An isoleucine near the end of the chain, its side chain and backbone both within reach of a partner, marked the binding site on this target, a peptidylprolyl isomerase from a Bacilli bacterium. It lay on a strand, with lysines and a glutamate-bearing loop nearby.

Target sequence: MKKIYFFTLIMLILTACNSTTISLVELDELPENVEEKMDQNATLQKINSGEKVSYIVYKSRSDVEGTFEKEGTKLIVKLNESGEGDEEKAHFFRLTKSKDADVEYMEVQINGEPVPFDVIVISGE

Starting binder, a 94-residue helical miniprotein: QLSKEDLKEFISLFSTIVSYFPNSEKLQNFARNLIKAVKSDRFTSEDMENFKKNWEEFKEFARAHAKRKSDRRKLERLFEEMDEILDRLEEAAQ

Modelled complex:
Amino acid sequence: MKKIYFFTLIMLILTACNSTTISLVELDELPENVEEKMDQNATLQKINSGEKVSYIVYKSRSDVEGTFEKEGTKLIVKLNESGEGDEEKAHFFRLTKSKDADVEYMEVQINGEPVPFDVIVISGE
Amino acid sequence: QLSKEDLKEFISLFSTIVSYFPNSEKLQNFARNLIKAVKSDRFTSEDMENFKKNWEEFKEFARAHAKRKSDRRKLERLFEEMDEILDRLEEAAQ
Repeated sequence: MKKIYFFTLIMLILTACNSTTISLVELDELPENVEEKMDQNATLQKINSGEKVSYIVYKSRSDVEGTFEKEGTKLIVKLNESGEGDEEKAHFFRLTKSKDADVEYMEVQINGEPVPFDVIVISGE
Repeated sequence: QLSKEDLKEFISLFSTIVSYFPNSEKLQNFARNLIKAVKSDRFTSEDMENFKKNWEEFKEFARAHAKRKSDRRKLERLFEEMDEILDRLEEAAQ
């Protein structure tokens, strides 16, 4: 009984571990060259920066936590809001994907609901 | 030499196209690869022929994403504009 629960927990932990091919990291600010390309009016945008790196910018009055999961070739970025402040502010995330990550589709979910990007900025950098 | 204004406009329209289909990372990657190619300092007239082939492939791939007739019409208008710019870029390269 205890060994079955321990094995099950280990399997759950292993399946929940972050892939070495994908990372999502919250930033206090964007790099200057990325900020220059940002759409000032978009609520939710993605800025592609080279082969492996993109940035997600989400404006919200809430605190925002970002996680991700992958379903086949679909990457799901999960933004979860908590609380509500007086001012809307931009929340920045750096998404890094190696070519081995095998991502063909991306979806952003805000509090569990799919929300499309308002804008995707591509520059060929 | 290629017009900087035409090139910037051509490149910016890729962002417009991929924003219509925001969930497709493959379309975005394809667009980025084409942008990288046309921005290359080493882009020659020989490269233009290969670029045009890849551009036709991109248009077909993007068309496959347009499920609604209205999306298809918006996309075809953008392609028409980009084709005109590409013709000017090709003429300038000769």

The binder met this isoleucine, I122, and its surroundings with its first two helices and the loop between them. All structures and binding effects here, however plausible, were computed and not measured.

The first step was E25S/K39R. Binder E25 formed salt bridges with target K46 and K97 and lay along V103 to M106, while binder K39 hydrogen-bonded to the target's S123 backbone. The change sharply decreased predicted affinity, and no reliable pose emerged. Serine lacks glutamate's charge and reach, a likely cause, though K39R may have contributed.

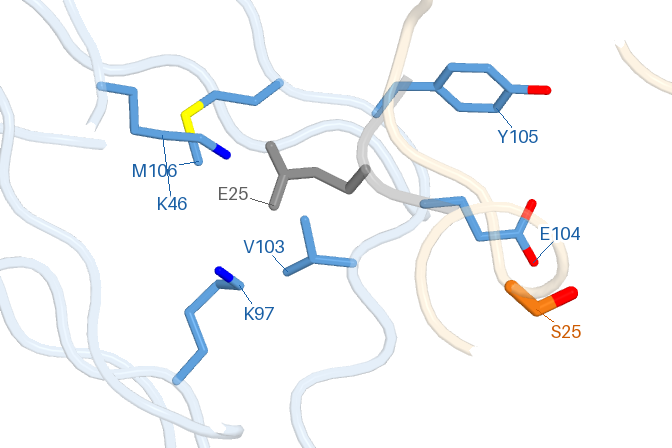
E25S on the earlier pose near target K46, K97 and V103 to M106, with the old side chain gray, the new one orange and target residues blue. In every panel, a dashed line is a polar contact in that particular model; the text goes by what most predictions agree on, which may be fewer bonds.

Next came S19Y/R32K. Binder S19 hydrogen-bonded to the target's I120 backbone, and R32 rested against target G50, E51 and I122. The modelled interface was far less stable, with no dependable placement. Tyrosine may have been too large for a position so near the target backbone, but the replacements were not tested separately.

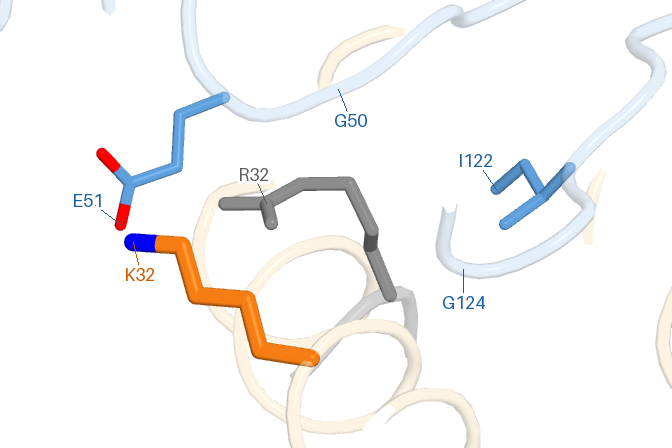
R32K on the earlier pose, with target G50, E51, I122 and G124.

N33R/F51L changed binder residues in helices 2 and 3 that had no lasting contact with the target. The variant was predicted to bind more strongly and became the working design. Neither new residue made steady contact. Binder K39 gained a hydrogen bond to the target's G124 backbone, while Q28 lost its packing on target I122 and I35 on G124. These shifts did not clearly explain the gain.

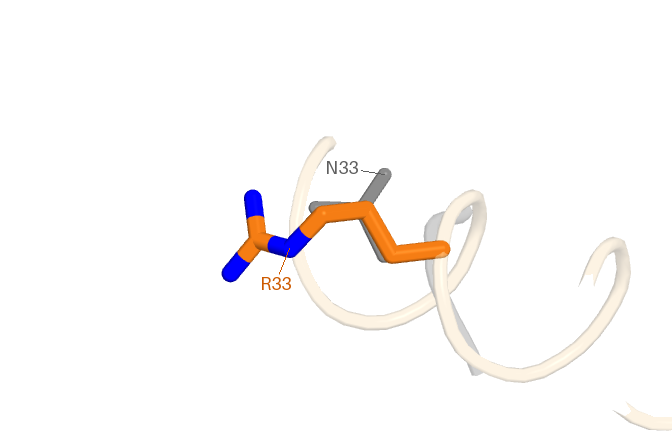
N33R, with no target residue close enough to draw.

V18K replaced a helix 1 valine that packed against target I120 and I122. Once it was introduced, the computed interaction weakened greatly, and the binder had no trustworthy pose. Lysine probably brought a charge into a nonpolar contact, close to the already positive target K46.

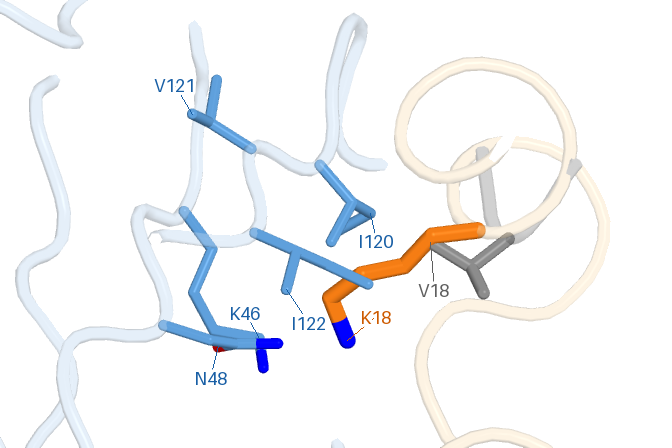
V18K on the earlier pose, with target K46, N48 and I120 to I122.

E25I/K39N altered the glutamate that paired with the target's lysines and the lysine now bonded to the target's G124 backbone. Predicted affinity was much reduced, and the complex could not be modelled with confidence. Isoleucine cannot form salt bridges, and asparagine may have been too short to reach G124.

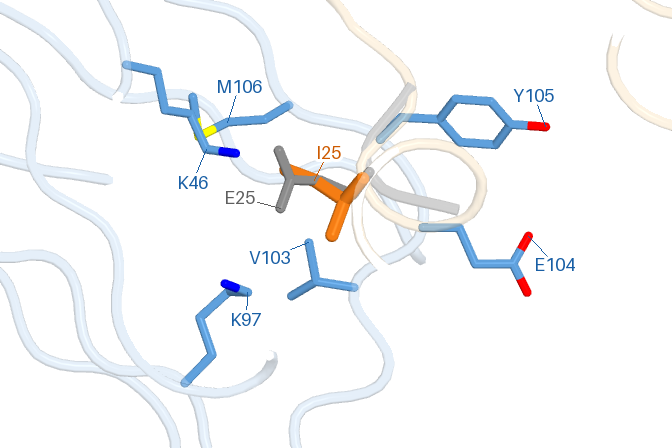
E25I, with target K46, K97 and V103 to M106.

S15E/E25L changed the same glutamate along with binder S15, which hydrogen-bonded to the target's I122 backbone. Set against the working design, the variant was a far weaker binder in the prediction, without a settled pose. Leucine offered the lysines no countercharge, again suggesting that nonpolar bulk could not stand in for E25.

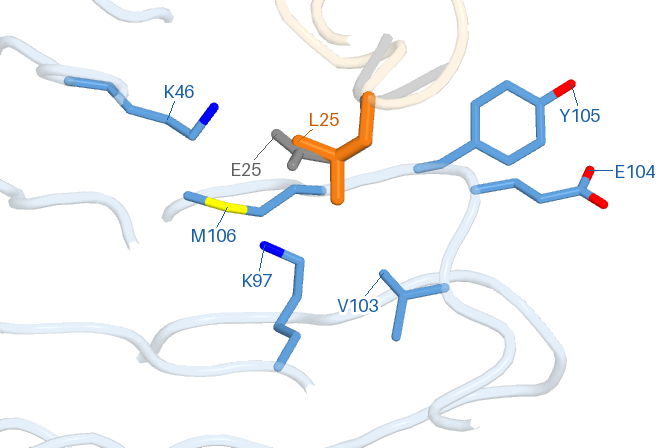
E25L, with target K46, K97 and V103 to M106.

In S19D/Q28K, the old serine bonded to the target's I120 backbone, and the old glutamine bonded to target K46 and N48 while touching I120. The change greatly decreased expected affinity and left the pose unresolved. Aspartate lacks serine's hydroxyl donor, and lysine could repel K46, so either might have been responsible.

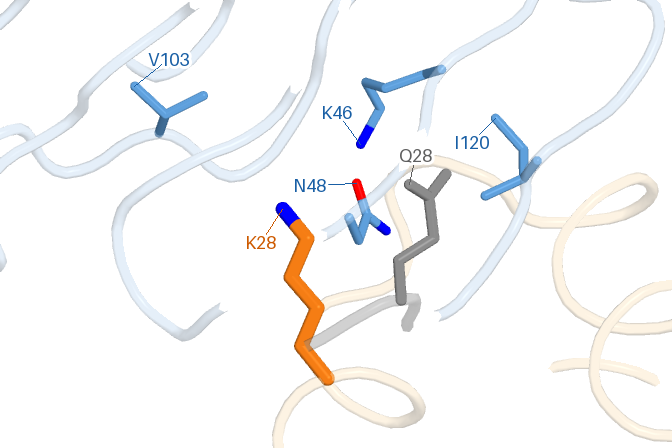
Q28K on the earlier pose, with target K46, N48, V103 and I120.

A64K/M82I involved binder positions in helices 3 and 4, neither in regular contact with the target. The interface afterwards was predicted to be more stable, and both replacements entered the working design. The new residues also stayed clear of the target. An effect on the binder's own fold was conceivable, but the contacts offered no explanation.

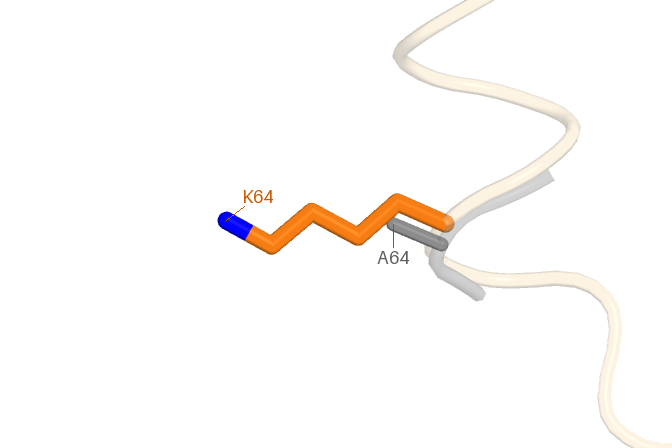
A64K, with no target residue within drawing range.

N23V/A31I followed. Binder N23, in the loop, packed against target M106 and hydrogen-bonded to its backbone, while A31 only grazed target I122. The variant was computed to bind far less strongly, and no convincing pose was found. Valine has no polar side chain to bond with and may have strained the loop, while isoleucine may have crowded I122.

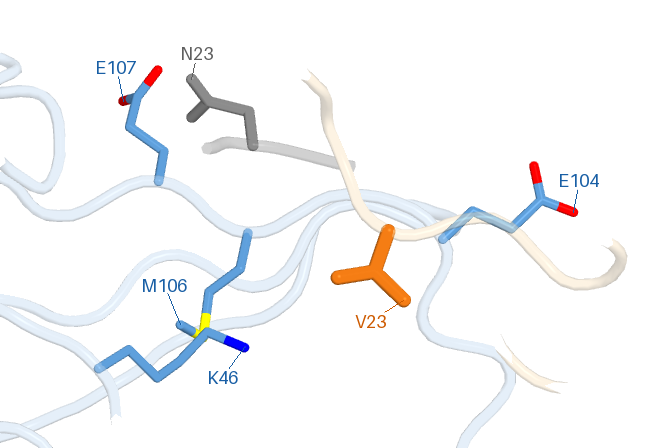
N23V on the earlier pose, with target K46, E104, M106 and E107.

I11F/S15Y changed two helix 1 residues: I11 brushed target I122 and G124, and S15 bonded to the I122 backbone. The predicted interaction weakened greatly. Y15 kept that bond, but F11 made no stable contact. Despite gains along helix 2, binder V18 and S19 lost hold of target I120, and P22 of F117. The aromatic rings may have pushed helix 1 off the strand.

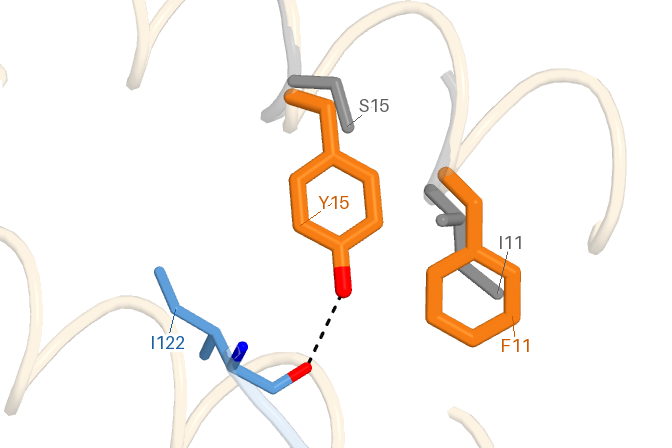
S15Y and I11F beside target I122, with the old binder laid onto the new pose.

S15E was then tried alone, again replacing the serine bonded to the target's I122 backbone. Modelled affinity was reduced. Glutamate kept the bond and packed against target V121 and I122, but binder S19 lost its bond to I120, N23 one to M106, and P22 its contact with F117. The longer side chain seemed to gain local contact at its neighbours' expense.

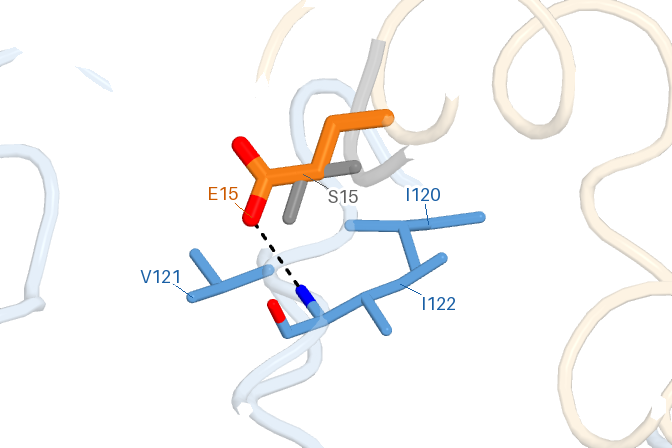
S15E, with target I120, V121 and I122.

A31F replaced the helix 2 alanine at the edge of target I122. The variant was predicted to be a much weaker binder than the working design and could not be placed reliably. Together with the earlier isoleucine variant, this suggested that the light contact reflected a tight gap with little room to fill.

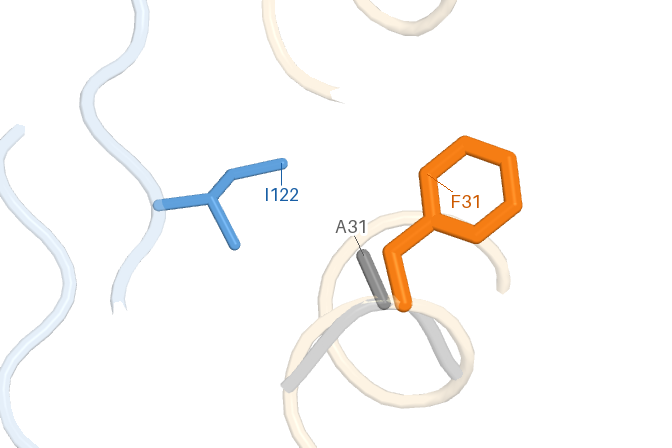
A31F beside target I122.

R32V replaced a binder arginine that lay against target G50 and E51 and hydrogen-bonded to their backbone. The change increased predicted affinity and was carried forward. Valine kept the packing without the hydrogen bonds, and binder N29 and R33 now also rested on E51. Binder E25 gained packing on target K97 and lost it on M106. A compact side chain may have let helix 2 settle closer to the target loop.

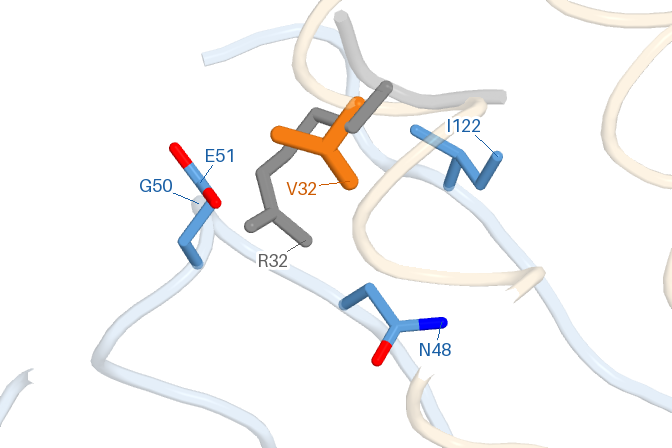
R32V, with target N48, G50, E51 and I122.

The next step was I11T/Q28E. Binder I11 by now packed against target I122, and Q28 still bonded to K46 and N48. The computed interface was far less stable. Yet T11 still touched I122, and E28 kept the N48 bond and formed a salt bridge with K46, so the contacts did not account for the loss. Threonine's smaller nonpolar surface or a costly burial of glutamate might have mattered.

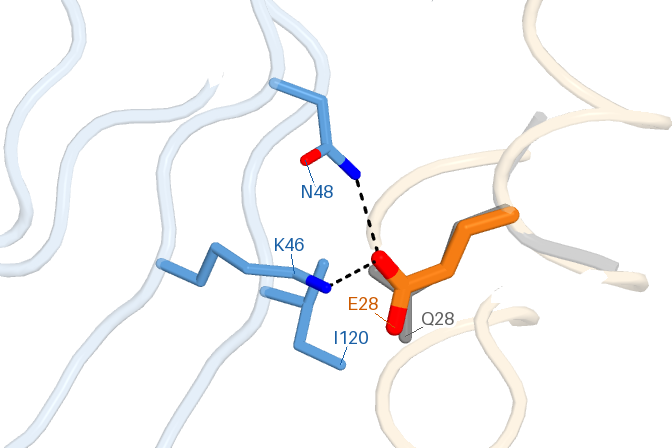
Q28E, with target K46, N48 and I120.

S15E/A37I revisited the serine bonded to the target's I122 backbone and added a helix 2 position that did not engage the target. The variant was expected to bind about as strongly as the working design and was not kept. E15 again touched target V121 and I122 at the cost of bonds from binder S19 and N23, and I11 left I122. I37 made no lasting contact. Either A37I or the newly present V32 might have offset the earlier penalty.

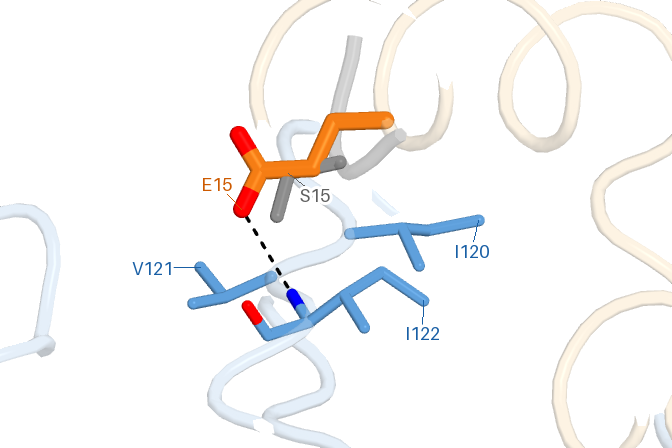
S15E, with target I120 to I122.

S40K changed a binder loop residue with no persistent target contact. The predicted interaction was essentially unaltered, and the working design stayed as it was. Lysine made no steady contact either, although binder I11 gained one with target G124. The position was probably too peripheral to matter much.

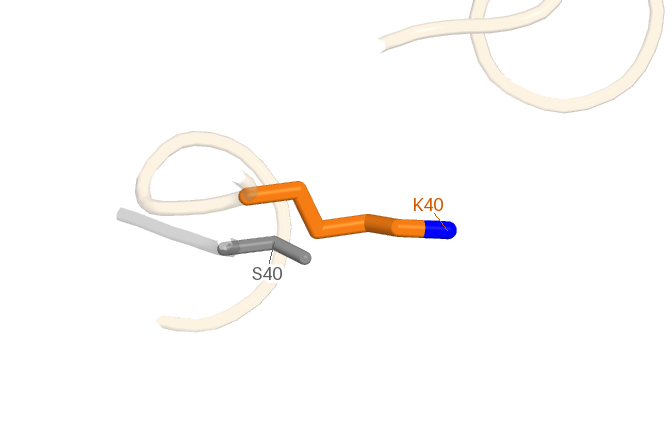
S40K, with no target residue near enough to show.

E25D/Q28L replaced the binder residues that met target K46, the glutamate by a salt bridge and the glutamine by a hydrogen bond. Predicted affinity was greatly reduced. The binder shifted, neither new residue held the target, and N29, V32 and R33 all left target E51. Aspartate kept the charge but perhaps lacked the reach, while leucine had no polar group for K46 or N48.

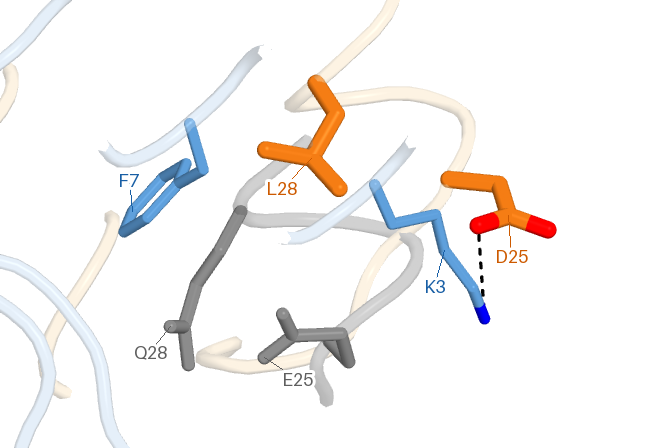
E25D and Q28L near target K3 and F7, with the old binder laid onto the new pose.

The best design overall carried R32V/N33R/F51L/A64K/M82I. It had a confidently modelled interface, in which binder R33 also formed a salt bridge with target E51, and was predicted to bind far better than the starting design.

Final sequence: QLSKEDLKEFISLFSTIVSYFPNSEKLQNFAVRLIKAVKSDRFTSEDMENLKKNWEEFKEFARKHAKRKSDRRKLERLFEEIDEILDRLEEAAQ

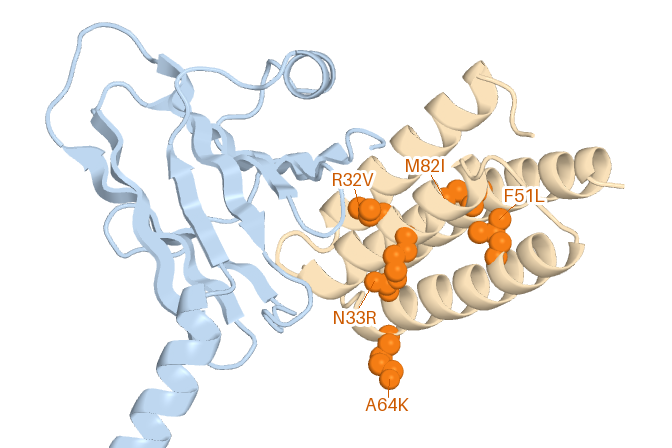
The final complex, with the target pale blue, the binder pale orange and side chains that differ from the start as orange spheres.

For this target, the predictions favored nonpolar binder residues I11, V18, P22 and I35 over target I120 and I122, with small serines at 15 and 19 bonding to that strand's backbone and alanine at 31. They favored binder E25 reaching target K46 and K97, neutral Q28 meeting K46 and N48, and N23 and K26 bonding to the backbone at M106 and E104, although replacements at 23, 25 and 28 were only tested in pairs. Against the target's G50 and E51, compact V32 was preferred, with R33 alongside, while K39 held the G124 backbone. The things to avoid, by these predictions, were lysine at binder position 18, bulk at 31, aromatic rings along the contact face of helix 1, and probably any loss of charge or length at 25.